Target, a bacterial C-methyltransferase domain-containing protein: MANVSRLMYSRFQETLHYYHYTKDLLTAYLIKLYQQGEKTINIYGTGQLAEITYYAGIGTPLKLNAIISDDPSKEKFLGQQTISIENFLSQYSNYHNLSNQKIIILSTNNPERLTKEINKYKNISKNIKIINIESVLKTIT
Starting binder, a 115-residue nanobody: EVQLVESGGGLVQTGDSLRLSCAASGSIPSNTIRAWFRQAPGKQRELVARVLMAGGTDYADFAKVRFTISRDTAKQTVYLQMSSLRPEDTAVYYCAVVSNKKEYWGQGTQVTVSS

Predicted complex (target, then binder):
């Protein structure tokens, strides 16, 4: 009982260290993105890396526009309303007609399905930049 | 089908406040972008403020301090509270809602700020 409790506590400490370390790295990355002129971001995914990315963004002047989810049962994430890939792209296609705005999607999941759906919206596909968060973390570390 | 009706514009003096309203008919999902734009004579239409898909707010630099966008979801109404108005705020103000089907616009409401 005591050894199991100690092992569980130790893994909890390791998880907290990973979380804070990763969040600090992403916060620094996102600050640079803001300094380069970006104002808004979107997050694709609702897992642990999406949570870390969300809180990293809170530490920056960047504004979150949408949290995009593959899972229709996950209507909220971290108190924020989520949106499907399809609804996000159709709304943004319509908004793009208003402002010709480029958009940034921070992908915390495999972007394969997102990319397939983007290709259906030829009027906006050139204006969407996907940043793979796992790749960012590998490059920084 | 969504129809938007703006109200609350008018002639005011420098330093005054105005509250613009945009009432929508038809069902609007909560995660749609809602925005106020303005167009002054001889100028291009510009974003004033918007409610983002996740529910946060975003403002043009000129509006950050003096203007507030808000909404009443029960009435499907979006507001723009404008304070400390200046002559350069004179414009037609348009409400827009962007859904997954299309973009919807109101007819516009004139705001004129005299010195």
């Amino acid at each position: 009982m005591a050894n199991v409790s100690r092992l569980m506590y130790s893994r909890f400490q390791e998880t907290l260290h990973y979380y804070h370390y990763t969040k600090d790295l992403l916060t620094a990355y996102l600050i640079k993105l803001y300094q380069q002129g970006e104002k808004t971001i979107n997050i694709y995914g609702t897992g642990q890396l999406a949570e870390i990315t969300y809180y990293a963004g809170i530490g920056t002047p960047l504004k979150l526009n949408a949290i995009i989810s593959d899972d229709p049962s996950k209507e909220k994430f971290l108190g924020q309303q989520t949106i499907s890939i399809e609804n996000f792209l159709s709304q943004y296609s319509n908004y793009h007609n208003l402002s010709n705005q480029k958009i940034i999607i921070l992908s915390t999941n495999n972007p394969e399905r997102l990319t397939k759906e983007i290709n259906k919206y030829k009027n906006i596909s050139k204006n969407i930049k996907i940043i793979n968060i796992e790749s960012v973390l590998k490059t920084i570390t | 089908e969504v129809q938007l009706v703006e109200s609350g514009g008018g002639l005011v003096q420098t330093g005054d406040s105005l509250r613009l309203s945009c009432a929508a008919s038809g069902s609007i999902p909560s995660n749609t972008i809602r925005a106020w734009f303005r167009q002054a004579p001889g100028k291009q239409r510009e974003l004033v403020a918007r409610v983002l898909m996740a529910g946060g707010t975003d403002y043009a630099d000129f509006a950050k301090v003096r203007f507030t966008i808000s909404r009443d979801t029960a009435k499907q109404t979006v507001y723009l509270q404008m304070s400390s108005l200046r002559p350069e705020d004179t414009a037609v103000y348009y409400c827009a809602v962007v859904s997954n089907k299309k973009e919807y616009w109101g007819q516009g409401t004139q705001v004129t700020v005299s010195s």

Residues were numbered sequentially along each chain, not by an antibody scheme. The structures and outcomes below came from a structure prediction model, not from measurement, and real binding may differ.

The target site combined helical residues (Asn87 to Leu98), a short strand (Ala66 and Ile67) and loops around Asn65 and Gln81. It offered greasy patches at Leu98 and Ile83, an aromatic ring at Tyr95, and many polar amide side chains. In the starting model, the binder's CDR1 met the target through Ser30, which hydrogen-bonded to Gln81, and Asn31, whose backbone bonded to Gln91. In CDR2, Arg50 bonded to and packed against Tyr95, Leu52 lay on Asn65, Met53 reached across Asn65, Ala66, Phe88 and Gln91, and Ala54 paired backbone to backbone with Asn65. In CDR3, Ser99 made a backbone bond to Asn94, Asn100 bonded to Asn87, and Glu103 rested on Leu98. This design was the first template.

The first candidate carried p.Ala54Phe in CDR2. The edit was predicted to be strongly deleterious, and the template stayed. Ala54 had paired with target Asn65 through its backbone; with Phe54 the model gave no placement it could trust. The likely problem was size, a large ring replacing a methyl group where the chains ran close together.

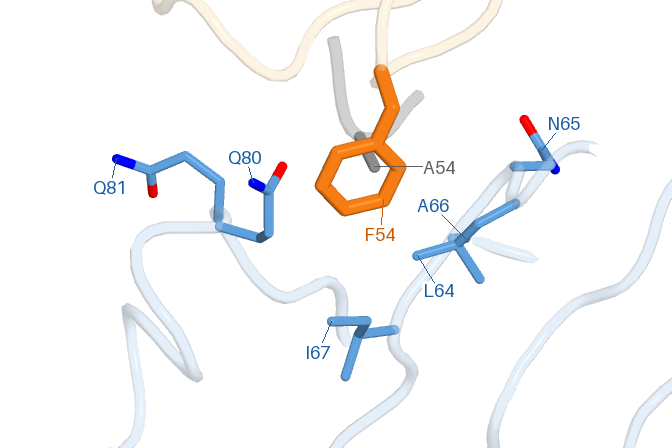
Close-up of p.Ala54Phe, with the old side chain gray, the new one orange and target residues including Leu64, Asn65, Ala66 and Gln81 blue. Here and below, any dashes link polar atoms that lie close in one sampled model; the text counts only contacts that most of the models share.

The next candidate joined p.Ser30Thr in CDR1 to p.Asp58Gly in CDR2. Together they were predicted to impair binding severely, so neither was kept. Ser30 had bonded to target Gln81, while Asp58 had no steady target contact. Threonine keeps the hydroxyl group, so the contacts did not explain the size of the loss, nor which edit caused it.

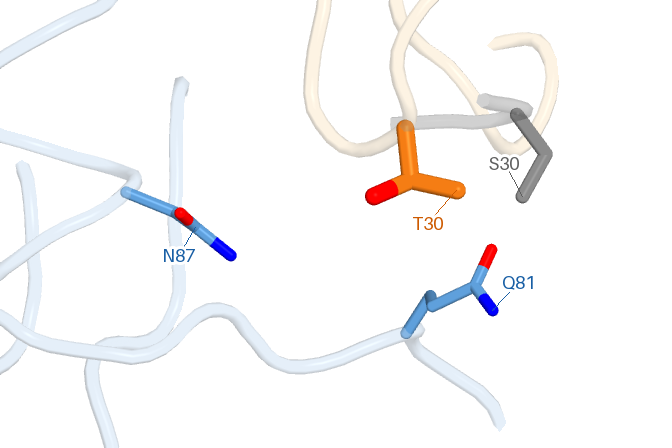
Close-up of p.Ser30Thr laid onto the earlier design's pose, with target Gln81 and Asn87.

Position 30 returned in p.Ser30Tyr + p.Leu52Thr. This candidate was predicted to bind much more weakly, and the template was unchanged. Tyrosine put a bulky ring where small Ser30 had bonded to Gln81, and threonine offered less greasy surface than the leucine that had covered target Asn65. Either change could have contributed; the pair was not separated.

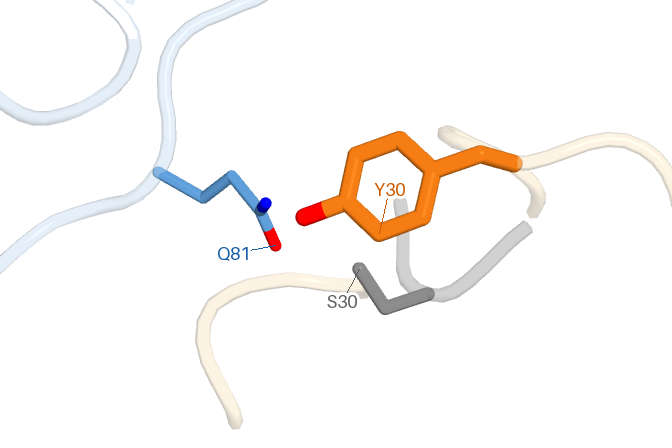
Close-up of p.Ser30Tyr laid onto the earlier design's pose, with target Gln81.

In CDR3, a candidate combined p.Ser99Met + p.Glu103Asn. The pair was predicted to be beneficial, and both edits entered the template. Met99 kept the backbone bond to target Asn94 that Ser99 had made. Glu103 had only packed on Leu98; Asn103 still did so, and its side chain also bonded to the backbone of Asn94. The neighboring Asn100 gained a backbone bond to Asn94 as well. A neutral amide probably suited this polar spot, though the share owed to Met99 was not isolated.

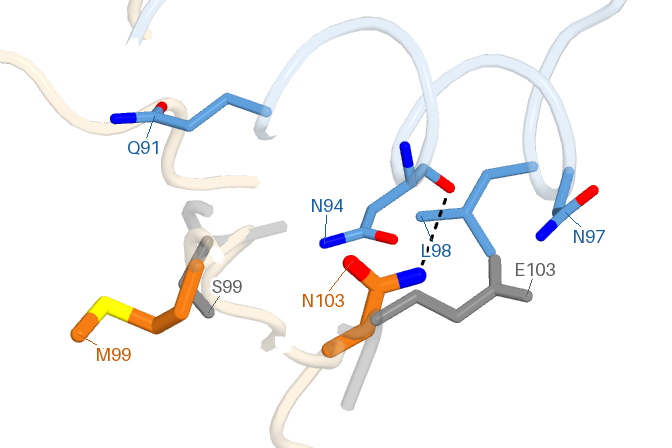
Close-up of p.Ser99Met and p.Glu103Asn, with target Gln91, Asn94, Asn97 and Leu98.

Three edits came next: p.Leu52Tyr + p.Asp58Met + p.Asn100Ala. The combination was predicted to be highly harmful and was dropped. In the template, Asn100 bonded to target Asn87, made backbone bonds to Ser90 and Asn94, and packed on Ser90. Alanine has no polar side chain to replace the Asn87 bond, a plausible part of the loss, but the changes in CDR2 may have mattered too.

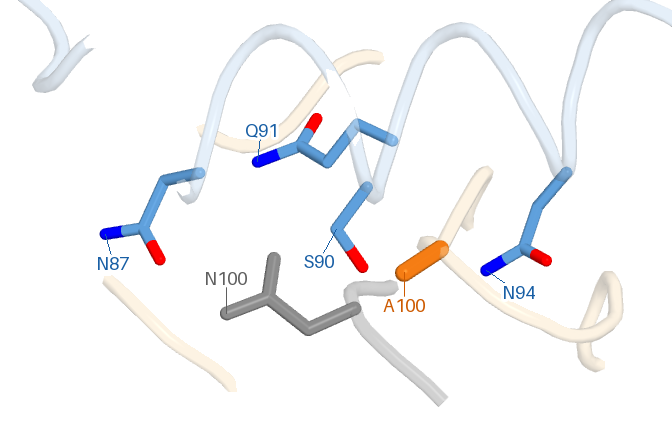
Close-up of p.Asn100Ala laid onto the earlier design's pose, with target Asn87, Ser90, Gln91 and Asn94.

Another triple followed, p.Asn31Ser + p.Thr32Ser in CDR1 with p.Lys102Arg in CDR3. It was predicted to improve binding, and all three edits were carried forward. The contacts did not show why. Asn31 had bonded to the backbone of target Thr82 and packed on Ile83; Ser31 kept only the packing. Ser32 touched Gln91 less than Thr32 had, and Arg102, still positively charged, only grazed Asn94, as Lys102 had. The gain belonged to the set, not to any one member.

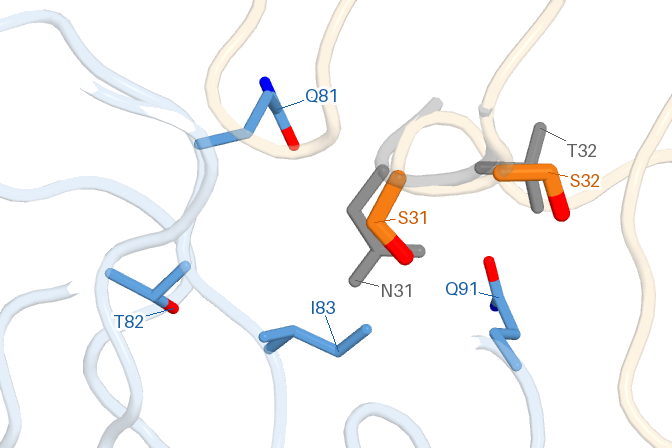
Close-up of p.Asn31Ser and p.Thr32Ser, with target Gln81, Thr82, Ile83 and Gln91.

The new template was then given p.Ser32Thr + p.Lys101Gly. A large loss was predicted, and neither edit was retained. Both original residues made only slight contact with the target, Ser32 with Gln91 and Lys101 with Asn94. Threonine had also been present at position 32 in an earlier template, so it was not ruled out by itself. The interface contacts left this result unexplained.

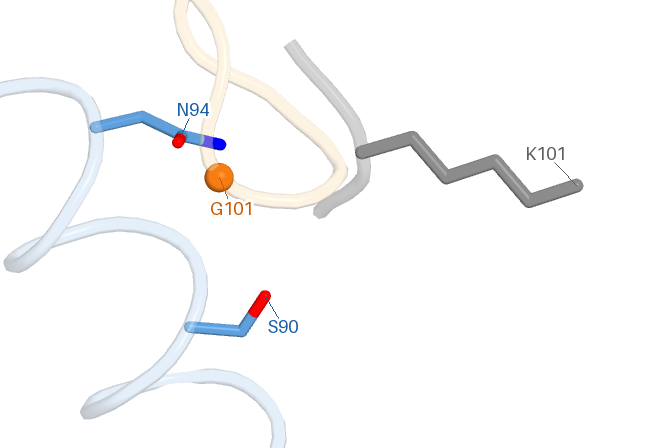
Close-up of p.Lys101Gly laid onto the earlier design's pose, with target Ser90 and Asn94.

A further candidate held p.Ser32Gln + p.Ala54Tyr + p.Arg102Lys. It was predicted to be severely deleterious, leaving the template as it was. Ala54 now packed on target Leu64 and paired through its backbone with Asn65 and Gln81. Tyrosine, like the phenylalanine tried there alone, was far larger, so crowding was a reasonable suspicion, although the other two edits clouded the test.

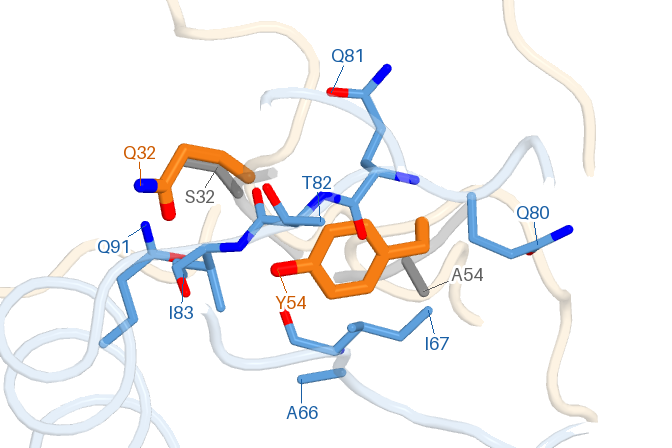
Close-up of p.Ser32Gln and p.Ala54Tyr laid onto the earlier design's pose, with target Ala66, Gln81, Ile83 and Gln91 among the residues drawn.

All three loops changed in p.Ser31Gly + p.Arg50Leu + p.Asn100Leu. This set was predicted to bind far more weakly and was rejected. Arg50 had bonded to and packed on target Tyr95, and Asn100 had bonded to Asn87. Leucine is greasy and cannot form side-chain hydrogen bonds, so two polar links were probably forfeited. Gly31 also lacked the side chain that had packed on Ile83.

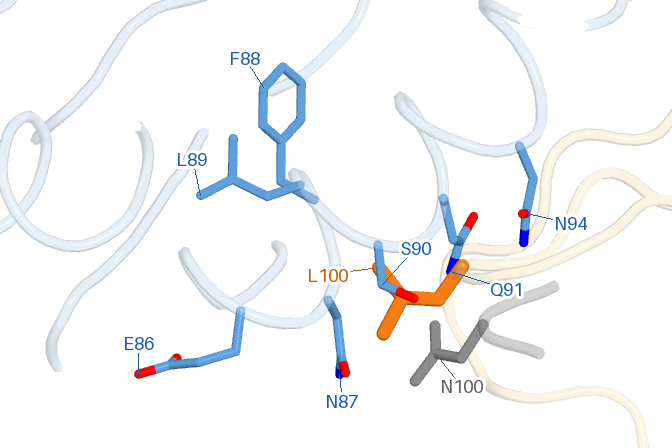
Close-up of p.Asn100Leu laid onto the earlier design's pose, with target Asn87, Ser90, Gln91 and Asn94 among the residues drawn.

The same two busy positions, 54 and 100, were edited in p.Ala54Arg + p.Asn100His. The pair was predicted to be very harmful, and the template remained in place. Arginine brought length and charge to the tight Ala54 site, while histidine replaced the amide that had bonded to target Asn87 with a ring. Size at position 54 was the simpler explanation, but the model gave no reliable pose with which to check it.

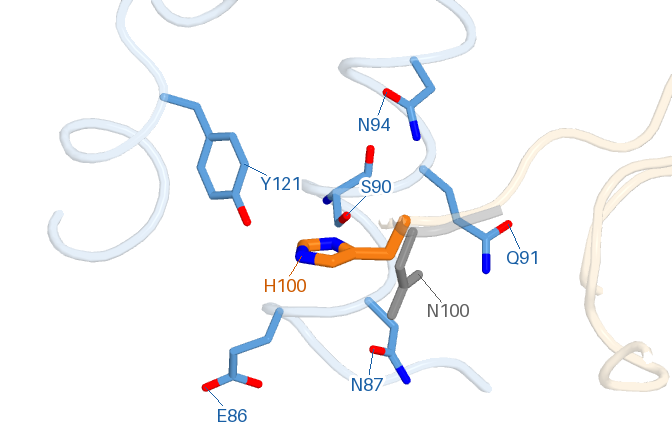
Close-up of p.Asn100His laid onto the earlier design's pose, with target Asn87, Ser90, Gln91, Asn94 and Tyr121 among the residues drawn.

A single edit followed in CDR1, p.Ser31Tyr. It was predicted to be helpful and joined the template. Ser31 had only packed on target Ile83. Tyr31 kept that contact, spread onto Asn87 and Gln91, and hydrogen-bonded to Asn87, while the neighboring Ser32 gained a bond to Gln91. Tyrosine probably suited the spot because it pairs a broad aromatic face with a polar hydroxyl.

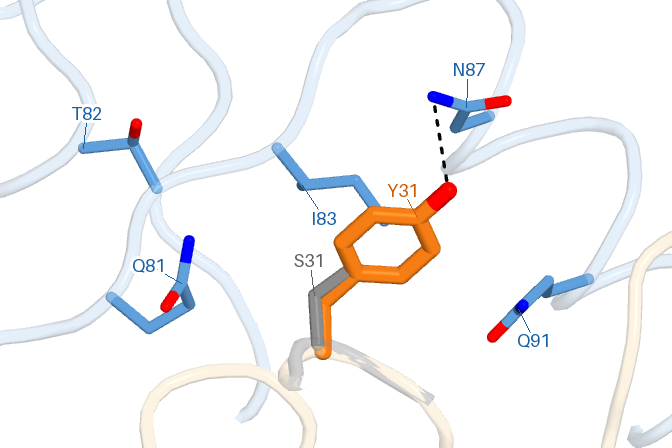
Close-up of p.Ser31Tyr, with target Gln81, Thr82, Ile83, Asn87 and Gln91.

In CDR2, the candidate p.Met53Ser + p.Ala54Asn was predicted to impair binding greatly, and the template kept Met53 and Ala54. Met53 had packed on target Asn65, Ala66, Phe88 and Gln91, besides its backbone bonds to Asn65. Serine is too short and polar to replace that greasy reach, which probably hurt; Asn54, larger than alanine, may have added to the damage.

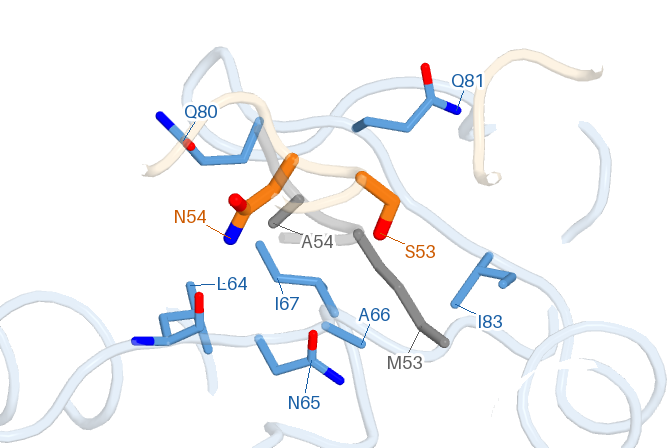
Close-up of p.Met53Ser and p.Ala54Asn laid onto the earlier design's pose, with target Leu64, Asn65, Ala66 and Gln81 among the residues drawn.

Next came p.Tyr31Ala + p.Asn100Pro, predicted to be strongly deleterious and not adopted. Here the modelled pose was clear enough to compare. Ala31 still packed on target Ile83 but lost Asn87 and Gln91. Pro100 kept a backbone bond to Asn94 and packed on Gln91, but lost the bonds to Asn87, Gln91 and Ser90. The bonds from Ser30 to Gln81 and from Ser32 to Gln91 also vanished. Losing so many polar links fits the outcome, without dividing the blame.

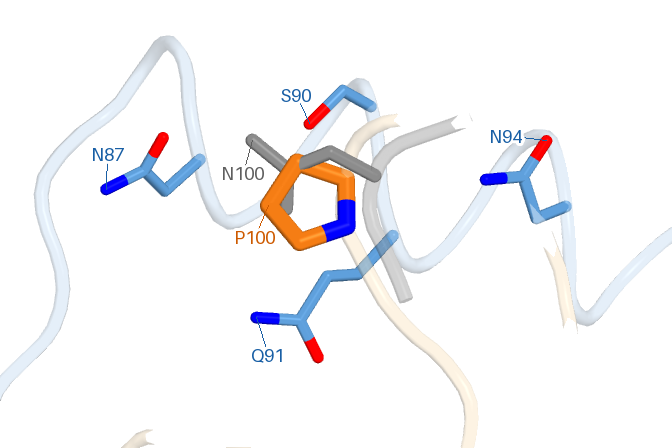
Close-up of p.Asn100Pro, with target Asn87, Ser90, Gln91 and Asn94.

Two positions seen before were edited in p.Tyr31Asn + p.Asn103Glu. A large loss was predicted, and both edits were set aside. Each restored the residue of the starting design. Asparagine lacks the aromatic face that Tyr31 had laid on target Ile83, Asn87 and Gln91, and glutamate put a negative charge where neutral Asn103 had bonded to the backbone of Asn94. Either could have weakened the fit.

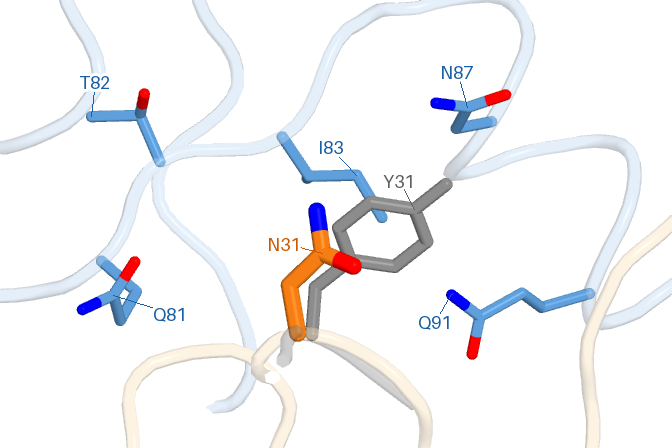
Close-up of p.Tyr31Asn, with target Gln81, Thr82, Ile83, Asn87 and Gln91.

The candidate p.Tyr31Thr + p.Leu52Gln was predicted to bind much more weakly, so the template stood. Gln52 packed on target Leu64 as well as Asn65, and Ala54 gained contact with Ala66. Against that, Thr31 kept only Ile83, and Ser32 lost its bond to Gln91. The smaller, non-aromatic side chain at position 31 was the likelier weakness, since the contacts around position 52 had grown.

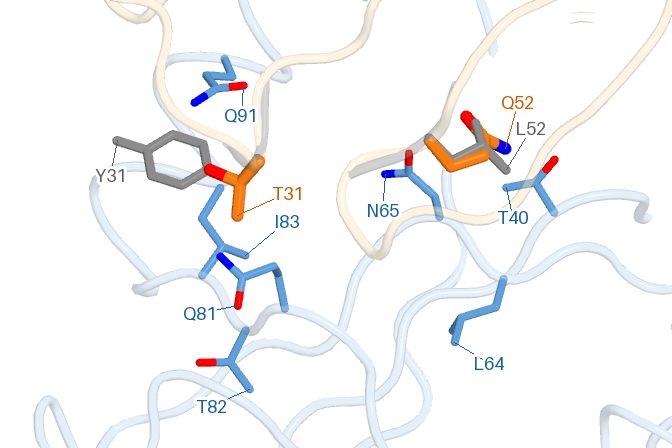
Close-up of p.Tyr31Thr and p.Leu52Gln, with target Leu64, Asn65, Ile83 and Gln91 among the residues drawn.

Last came p.Tyr31Arg, alone. It was predicted to be severely harmful and was not kept. Arg31 packed on target Gln81 and Ile83, and its side chain bonded to the backbone of Thr82. It lost Asn87 and Gln91, and Ser32 again lost its bond to Gln91. Length and a hydrogen bond were evidently no substitute for the tyrosine's contacts in this model.

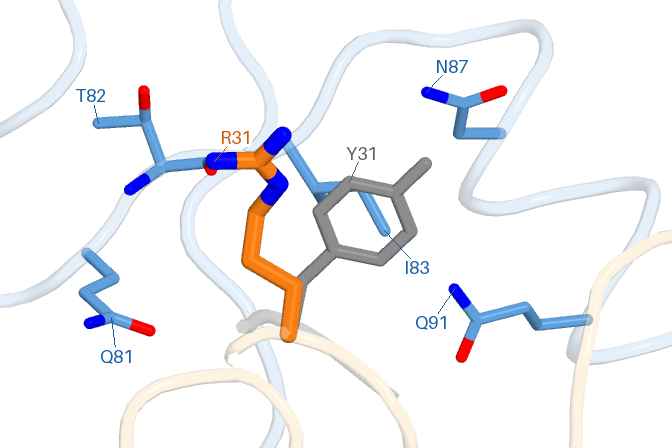
Close-up of p.Tyr31Arg, with target Gln81, Thr82, Ile83, Asn87 and Gln91.

The best design was therefore the template that carried p.Asn31Tyr + p.Thr32Ser + p.Ser99Met + p.Lys102Arg + p.Glu103Asn relative to the start. It was predicted to bind far more tightly than the starting design, with a confidently modelled interface.

Final binder: EVQLVESGGGLVQTGDSLRLSCAASGSIPSYSIRAWFRQAPGKQRELVARVLMAGGTDYADFAKVRFTISRDTAKQTVYLQMSSLRPEDTAVYYCAVVMNKRNYWGQGTQVTVSS

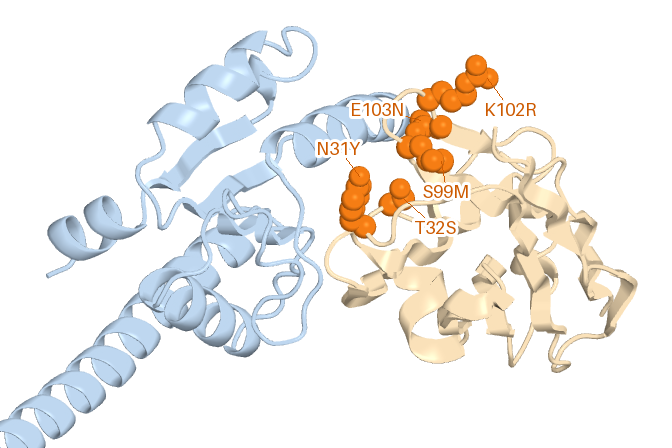
The whole final complex, with the target pale blue, the binder pale orange and the side chains that differ from the start shown as orange spheres.

For this target, the predictions favor a polar aromatic side chain at binder position 31, where tyrosine covers Ile83, Asn87 and Gln91. Arginine failed there alone, and alanine, asparagine and threonine failed in combinations. Position 54 favors small alanine beside Asn65: phenylalanine failed alone, and tyrosine, arginine and asparagine failed in company. Position 100 favors asparagine, whose amide meets Asn87; alanine, leucine, histidine and proline all appeared in losing sets, never alone. Asparagine at 103 looks well matched to the Asn94 backbone and Leu98, though it arrived with Met99.

More tentatively, keep small Ser30 near Gln81, Arg50 against Tyr95, and greasy Leu52 and Met53 over the Asn65 region, since every change at these positions came in a losing combination. Avoid bulk at position 54 and the loss of polar side chains facing the target's amides. Treat positions 32, 58, 101 and 102 as open questions, because their contacts were slight or absent and their effects were never isolated.